A phenylalanine amid charged helical residues marks this site on tbc-8, a Rab GTPase-activating protein from Caenorhabditis elegans. The binder is a nanobody. Every structure and binding outcome here is computed rather than measured.

Target sequence: INTKEVRRMAWPYLLGLFEWNESPESRLEQFTSQYWQDIEEWRVLEAEVRRRDEEAFRAARARKAASPVREESCDVFEDPNEPTCSQHYDRENLITLFRANLHRIDKDVERCDRNLMFFSNKDNLESLRRVMYTYVRRNLEEGYTQGMCDLLAPLLVTFEDEALTLECFSLLMLRQRGKFPQRPGMSKCLLNLRSLIQVVDPQIYALISDIDYAQALSFAFRWFLLDFKRELSYECTYKVWEVIWAAQ

Starting nanobody: EVQLVESGGRLVRTGGSLRLSCAASGFTFDWYAMGWFRQAPGKEREVVAAISWSGGSTWHADFVKGRFTISRDNAKNTVYLQMNSLKPEDTAVYYCAADFSYGEDLYTPSAYDYWGQGTQVTVSS

Co-folded model of the target and the binder:
Amino acid sequence: INTKEVRRMAWPYLLGLFEWNESPESRLEQFTSQYWQDIEEWRVLEAEVRRRDEEAFRAARARKAASPVREESCDVFEDPNEPTCSQHYDRENLITLFRANLHRIDKDVERCDRNLMFFSNKDNLESLRRVMYTYVRRNLEEGYTQGMCDLLAPLLVTFEDEALTLECFSLLMLRQRGKFPQRPGMSKCLLNLRSLIQVVDPQIYALISDIDYAQALSFAFRWFLLDFKRELSYECTYKVWEVIWAAQ
Amino acid sequence: EVQLVESGGRLVRTGGSLRLSCAASGFTFDWYAMGWFRQAPGKEREVVAAISWSGGSTWHADFVKGRFTISRDNAKNTVYLQMNSLKPEDTAVYYCAADFSYGEDLYTPSAYDYWGQGTQVTVSS
């Protein structure tokens, strides 16, 4: 058994998808069945998103709907980009929100791990896109945040199974939610780093103590956001992730 | 990496025809609208034509309407500009660009995230 096969078996348990005494076979079938049902549902939404992209083109082609000062609130433009506050997911709001998230995902998927052979195959990029679309459809309140593809890609490379990848990624995201810029956990990580510097190297601590710690330690921001993913080779990243996951 | 590579620019006589091609790689071509721009010496870069992601909708600037036709072949990841009835005023460097605004802005260069290096078209009298 090679290292990749060992990881395929161990990572679901490390991430908490399966309990130690659990037989996973029926759950794996359920994950696969649910995954493809989710895909069928959002493919309908995706088709509507693509139709909205065509409509936006046609509206931009027409003259701007400039009117005297008066008629501009949720007016006639082809794609009302301002859904009502206090979001509820009626169909129009759902399509608008999904469209915005798909556009963000598409940009990141095009740029994700381009130096890796696995993603030189367009079928694998499409797999990455499908899993990410499915995750975001399940989690529209959070939406897509830049960097999620960096965390998803190694799981897909390891599992080569879209449904299993999605379930493991969902658990990984629960662990990571405090570290994204809209969450307070990054400040905690930077504060802990500052405290460690105080203990390990008081001379460096004295140099940074007059500066906002987030600014002084901004070089470490990416370390904690992506669990070192962009700083290390894939193999080193896997070892670090395994230590992080086991320490929980 | 995203690449857009224009070809087909050359010297032609007034009244002649020319077809420009733009080959795209490194991104999912059929998700995005595409545009052709041109820049004559001493002038601002200006939009010439644009085409929706599907190819089902096109736009052409008034100064080329009836003479130029934008088209695309999503199977070949290529966008084209057929230029007929060429005039000396059409002399410019022609640029292909990908529109990542998803149809929100067809006209402003800043709405286009990726650009080719350009191909020179020269129309002699």

Numbering runs sequentially along each chain, without an antibody scheme. Each trial mutates the parent sequence, the best nanobody so far.

## Trial 1

In CDR1, Phe27 rests on target Glu110, Trp31 on target Arg50, Asp106 and Arg129, and Ala33 on target Phe57. What does Phe27His/Trp31Ala/Ala33Trp do?

Prediction: Computed binding goes down sharply, and the nanobody cannot be placed reliably. Lost aromatic packing or crowding at position 33 could be responsible.

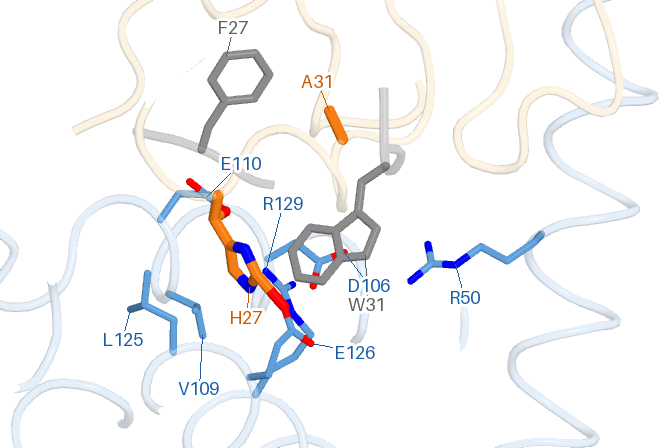
Phe27His and Trp31Ala near target Arg50, Asp106 and Glu110, with old side chains gray, new ones orange and target residues blue. In every panel, a dashed line is a polar contact in that particular model; the description keeps to bonds found in a majority of the models.

## Trial 2

Binder Gly56 grazes target Glu54, while Gly103 brushes target Ala56, Phe57 and Ala60. How does Gly56Asp/Gly103Ala fare?

Prediction: It scores below the parent sequence. Asp56 lies near the like charge of target Glu54, Ala103 skims target Arg63, and binder Tyr102 loses its backbone hydrogen bond to target Arg99. CDR3 may need glycine's flexibility, though neither mutation is isolated.

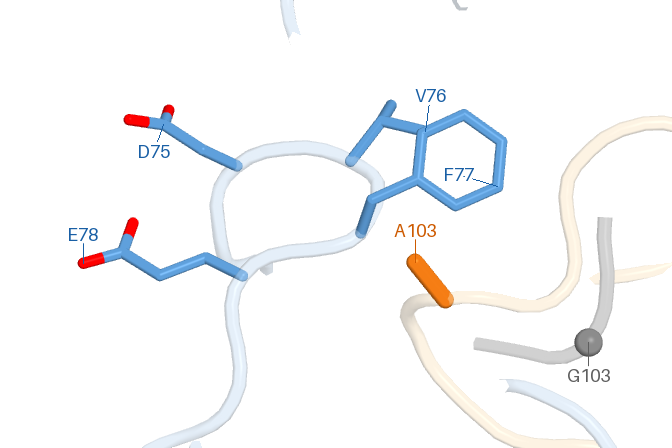
Gly103Ala, with the old binder laid onto the new pose, and target Asp75, Val76, Phe77 and Glu78.

## Trial 3

Binder Thr28 hydrogen-bonds to target Glu110. Tyr107, in CDR3, lies against target Ala60 and bonds to its backbone and that of Arg61. What follows from Thr28Arg/Tyr107Trp?

Prediction: The design is more likely to bind, by the model, and becomes the parent sequence. Arg28 forms a salt bridge with target Glu46 and lies against Arg129 despite their like charges. Trp107 covers target Ala60, Arg61 and Lys64. Either the charge pair or the broader ring could help.

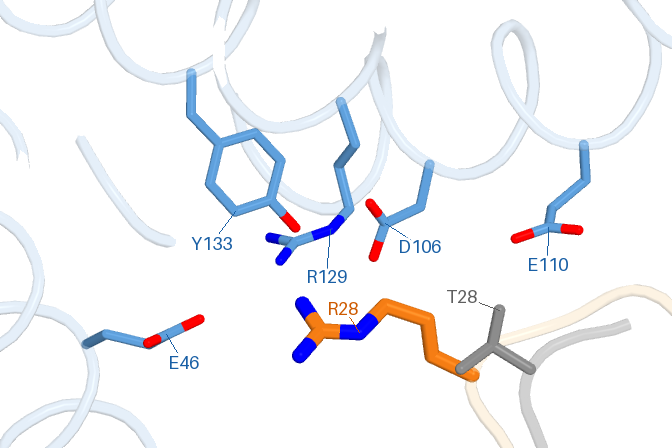
Thr28Arg among target Glu46, Glu110 and Arg129.

## Trial 4

Binder Gly56 and Ser101 only brush target Glu54 and Arg99, respectively, while Trp107 covers target Ala60, Arg61 and Lys64. What does Gly56Asp/Ser101Asp/Trp107Tyr change?

Prediction: Computed binding is about level, so the parent sequence stays. Asp101 pairs with target Arg99 and Tyr107 regains its bonds to the target backbone. Asp56 sits near target Glu54 and Arg28 loses target Glu46, so gains and losses may cancel.

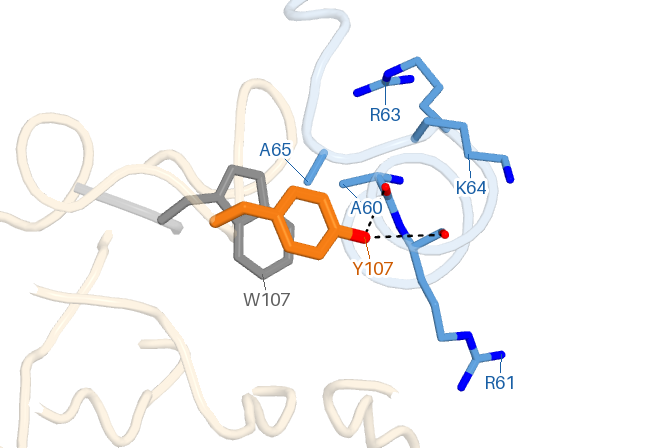
Trp107Tyr beside target Ala60, Arg61 and Lys64.

## Trial 5

In CDR2, Trp53 lies against target Arg50 and bonds to its backbone. Binder Ser57 hydrogen-bonds to target Glu54 and touches Phe57. How does Trp53Lys/Ser57Tyr compare?

Prediction: Computed binding goes down. Lys53 pairs with target Asp53 but brings positive charge near Arg50. Tyr57 contacts target Glu54, Phe57 and Arg58 without serine's hydrogen bonds. Either exchange may cost more than it returns.

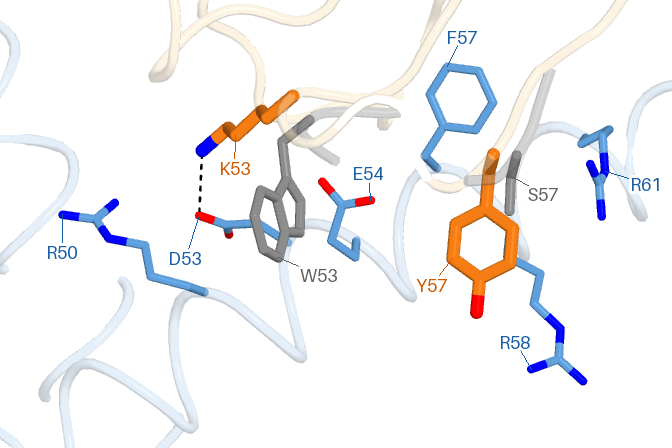
Trp53Lys and Ser57Tyr with target Arg50, Asp53, Glu54 and Phe57.

## Trial 6

Binder Gly56 still grazes target Glu54, and Trp107 covers target Ala60, Arg61 and Lys64. What about Gly56Asp/Trp107Tyr, leaving Ser101 alone?

Prediction: It scores slightly above the parent sequence and replaces it. Tyr107 bonds to the backbone of target Ala60 and Arg61, Asp56 neighbors the like-charged target Glu54, and Arg28 shifts from target Glu46 toward Glu110 and Glu126. Comparison with trial 4 suggests that Asp101 adds nothing despite its salt bridge.

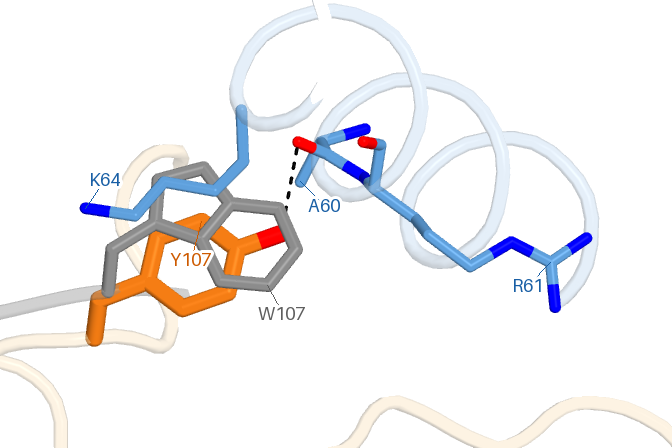
Trp107Tyr against target Ala60, Arg61 and Lys64.

## Trial 7

Framework His60 has no steady target contact, and Leu106 in CDR3 rests on target Phe57 and Ala60. What does His60Tyr/Leu106Phe do?

Prediction: It scores about the same and is not kept. Tyr60 stays out of contact. Phe106 additionally reaches target Arg61, but binder Tyr107 loses both bonds to the target backbone, perhaps offsetting the extra packing.

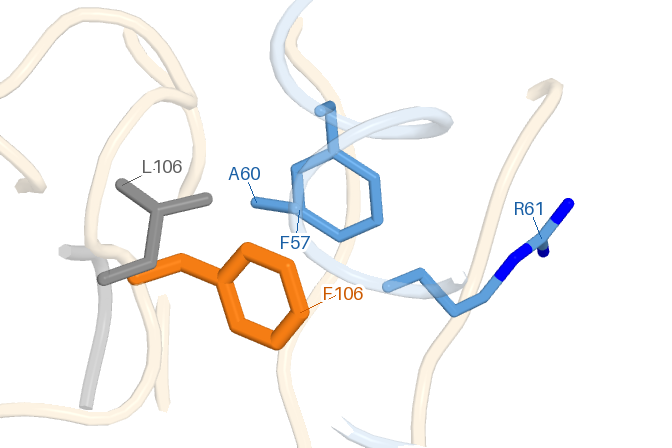
Leu106Phe beside target Phe57, Ala60 and Arg61.

## Trial 8

Binder Arg28 now forms salt bridges with target Asp106 and Glu126 and a hydrogen bond with Tyr133. Binder Ala33 has no steady contact. How does Arg28Thr/Ala33Thr fare?

Prediction: By the model, it is less likely to bind. Thr28 hydrogen-bonds to target Glu110, Glu126 and Arg129, and Thr33 touches target Phe57. The lost salt bridges or the branched side chain at 33 may explain the drop.

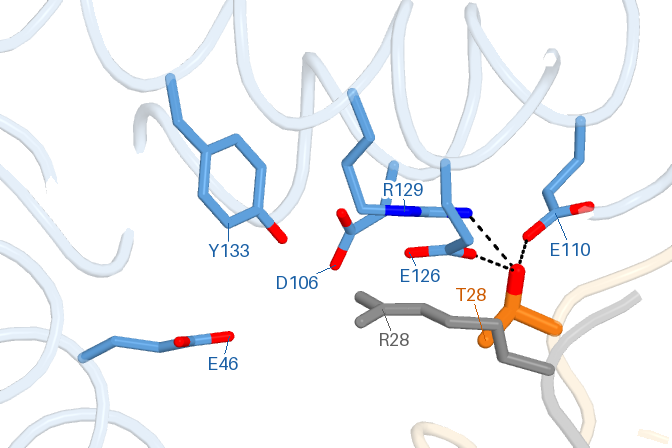
Arg28Thr among target Asp106, Glu110, Glu126 and Arg129.

## Trial 9

With binder Ala33 lacking steady contact and Leu106 on target Phe57 and Ala60, what comes of Ala33Ser/Leu106Phe?

Prediction: Computed binding hardly moves, and the parent sequence stays. Both new residues touch target Phe57, while Arg28 loses its bridge to target Asp106. A small serine appears tolerable at 33.

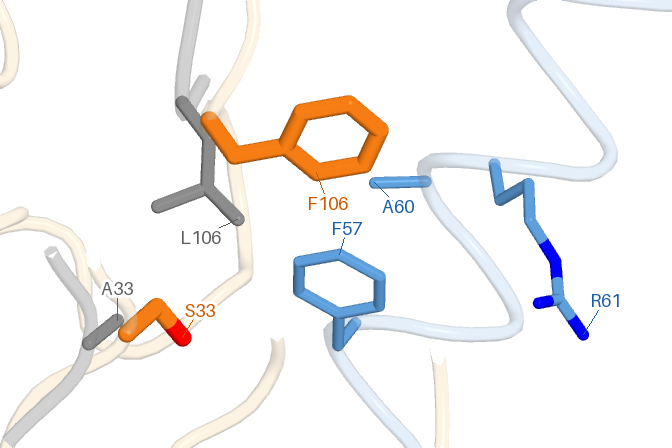
Ala33Ser and Leu106Phe with target Phe57, Ala60 and Arg61.

## Trial 10

Binder Tyr107 touches target Ala60 and Lys64 and bonds to the backbone of Ala60 and Arg61. What does Tyr107Trp do alone?

Prediction: The design is about as likely to bind, by the model, so tyrosine stays. Trp107 covers all three target residues, and its packing seems to make up for the hydrogen bonds. This points to Arg28 as the likelier source of the gain in trial 3.

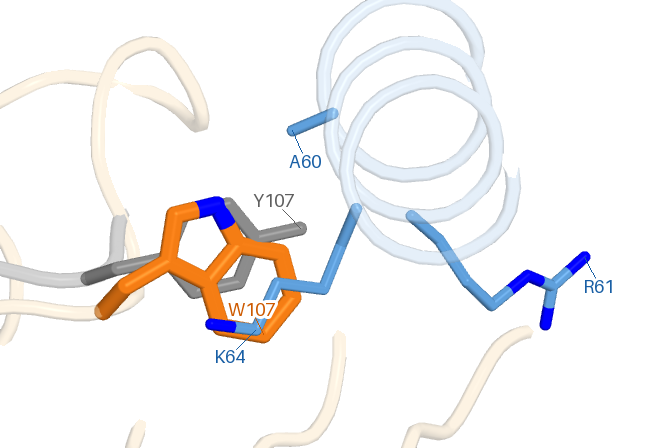
Tyr107Trp beside target Ala60, Arg61 and Lys64.

## Trial 11

Binder Tyr32 touches target Asp106 and bonds to Glu110. Binder Phe63 and Ala98 lack steady contacts, and Leu106 rests on target Phe57 and Ala60. How does Tyr32His/Phe63Ser/Ala98Arg/Leu106Phe compare?

Prediction: Computed binding goes up slightly, and all four mutations carry forward. Arg98 forms a salt bridge with target Glu110, which His32 only grazes. Phe106 adds target Arg61, and framework Ser63 stays clear. Since Phe106 brings no gain in trials 7 and 9, the salt bridge is a plausible but unproven cause.

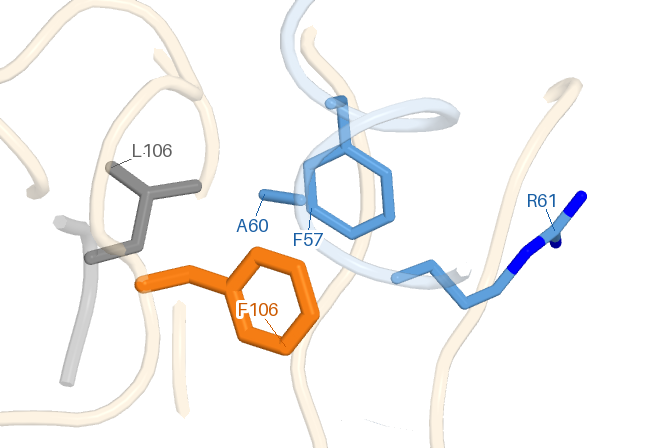
Leu106Phe against target Phe57, Ala60 and Arg61.

## Trial 12

Binder Phe27 grazes target Glu110, Trp31 lies on target Glu46 and Arg50, and Phe100 on target Lys107. Binder His60 and Asp105 lack steady contacts. What does Phe27Tyr/Trp31Phe/His60Tyr/Phe100Glu/Asp105Glu do?

Prediction: Scoring slightly above the parent sequence, it takes its place. Tyr27 contacts target Val109, Glu110, Leu125 and Glu126, hydrogen-bonding to the last. Phe31 fits against target Arg50, Asp106 and Arg129. Glu100 scarcely reaches target Lys107, and Tyr60 and Glu105 stay clear, so the CDR1 rings seem the likeliest contributors.

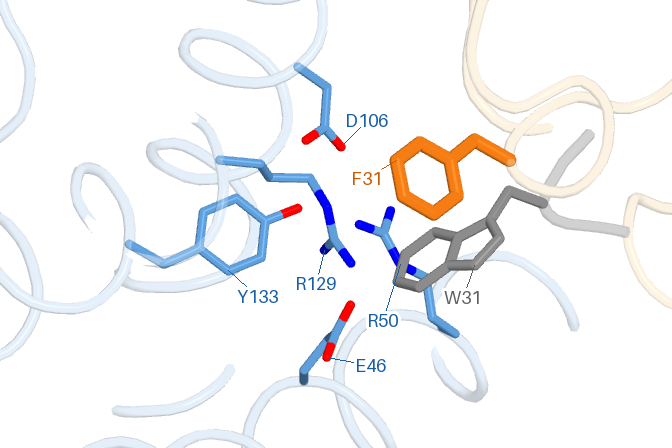
Trp31Phe among target Glu46, Arg50, Asp106 and Arg129.

## Trial 13

Binder Ala33 and Ser57 both touch target Phe57, and the serine hydrogen-bonds to target Glu54. What follows from Ala33Ile/Ser57Glu?

Prediction: The design is far less likely to bind, by the model. Both residues still touch target Phe57, and Glu57 gains salt bridges to target Arg58 and Arg61, but the bonds to Glu54 vanish. That loss, or isoleucine's bulk, may outweigh the new charge pairs.

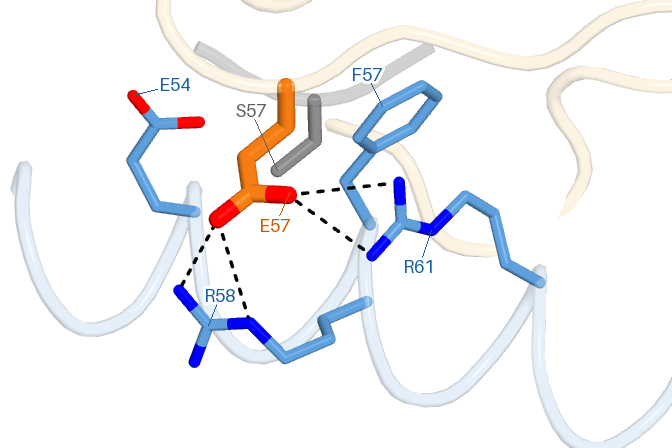
Ser57Glu with target Glu54, Phe57, Arg58 and Arg61.

## Trial 14

Binder Tyr27 spans target Val109, Glu110, Leu125 and Glu126, and Phe31 meets target Arg50, Asp106 and Arg129. Binder Ser110 has no steady contact. How does Tyr27Phe/Phe31Trp/Ser110Glu fare?

Prediction: It scores below the parent sequence. Phe27 retains only target Glu110, Trp31 moves to target Glu46 and Leu102, and the new glutamate stays clear. A poorer CDR1 fit is the probable cause.

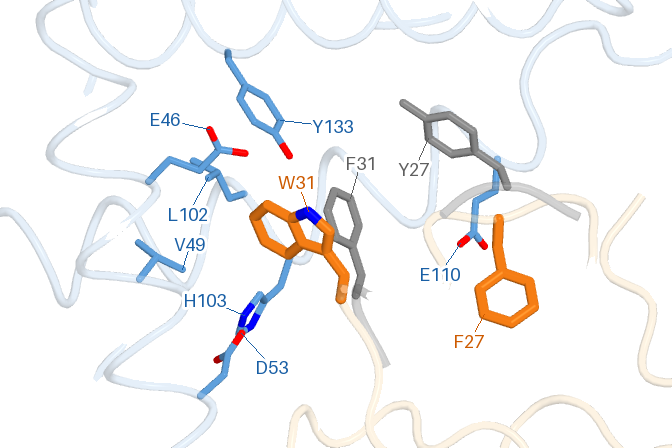
Tyr27Phe and Phe31Trp with target Glu46, Leu102 and Glu110.

## Trial 15

With binder Phe31 against target Arg50, Asp106 and Arg129, what does Phe31Trp do alone?

Prediction: Computed binding goes down. Trp31 touches the same three residues, so its contacts do not explain the drop. Binder Tyr27 loses its packing against target Glu110, hinting that the larger ring disturbs the loop.

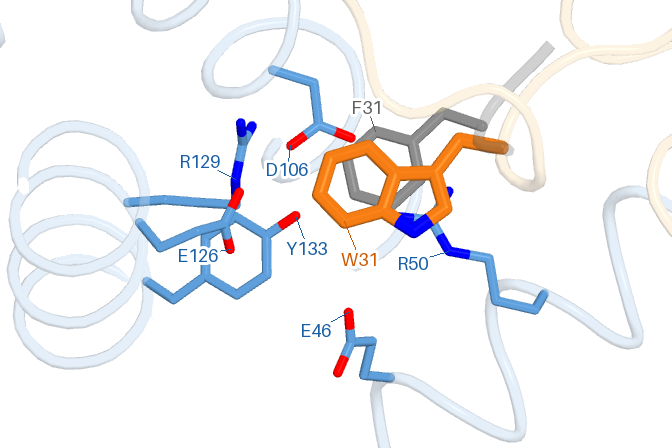
Phe31Trp among target Arg50, Asp106 and Arg129.

## Trial 16

Binder Gly103 only brushes target Ala56, Phe57 and Ala60. What comes of Gly103Thr?

Prediction: The model makes it less likely to bind. Thr103 has no steady contact. Its neighbors find new partners, but Tyr102 leaves target Asp53, and Glu104 trades target Arg99 for Arg63. As in trial 2, glycine may permit a loop shape that larger residues disturb.

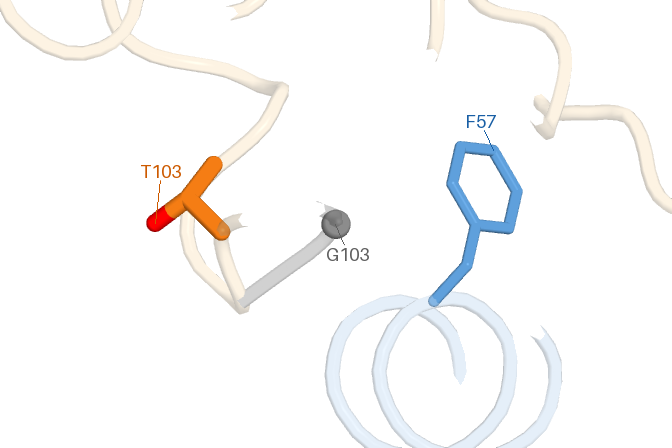
Gly103Thr near target Phe57.

## What the target wants

The best design comes from trial 12, and its computed binding is far above the start's.

Final nanobody: EVQLVESGGRLVRTGGSLRLSCAASGYRFDFHAMGWFRQAPGKEREVVAAISWSGDSTWYADSVKGRFTISRDNAKNTVYLQMNSLKPEDTAVYYCARDESYGEEFYTPSAYDYWGQGTQVTVSS

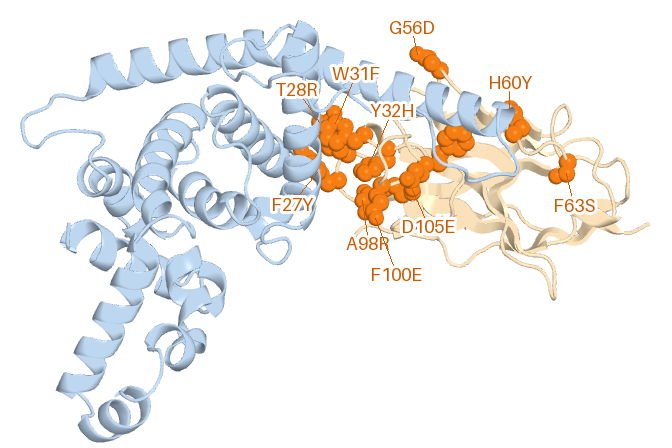
The final complex, with the target pale blue, the binder pale orange and side chains that differ from the start as orange spheres.

The predictions favor surrounding target Phe57 with small binder residues (Ala33, Ala50, Ser52 and Ser57) plus phenylalanine or leucine at 106. Binder serines 52, 54 and 57 hydrogen-bond to target Glu54. Aromatic rings line the helices: Trp53 on target Arg50, Trp59 on target Arg61, Tyr102 on target Asp53 and His103, and tyrosine or tryptophan at 107 on target Ala60 and Lys64.

In CDR1, they favor phenylalanine over tryptophan at 31. Tyr27 and Arg28 facing target Glu126, and Arg98 of CDR3 facing target Glu110, also appear favorable, though none is tested alone.

They favor keeping binder Gly103. Designs with residues larger than serine at 33, or with Trp53 or Ser57 replaced, score below their parent sequences, always with several mutations at once. Such changes look best avoided, even when they offer a new salt bridge.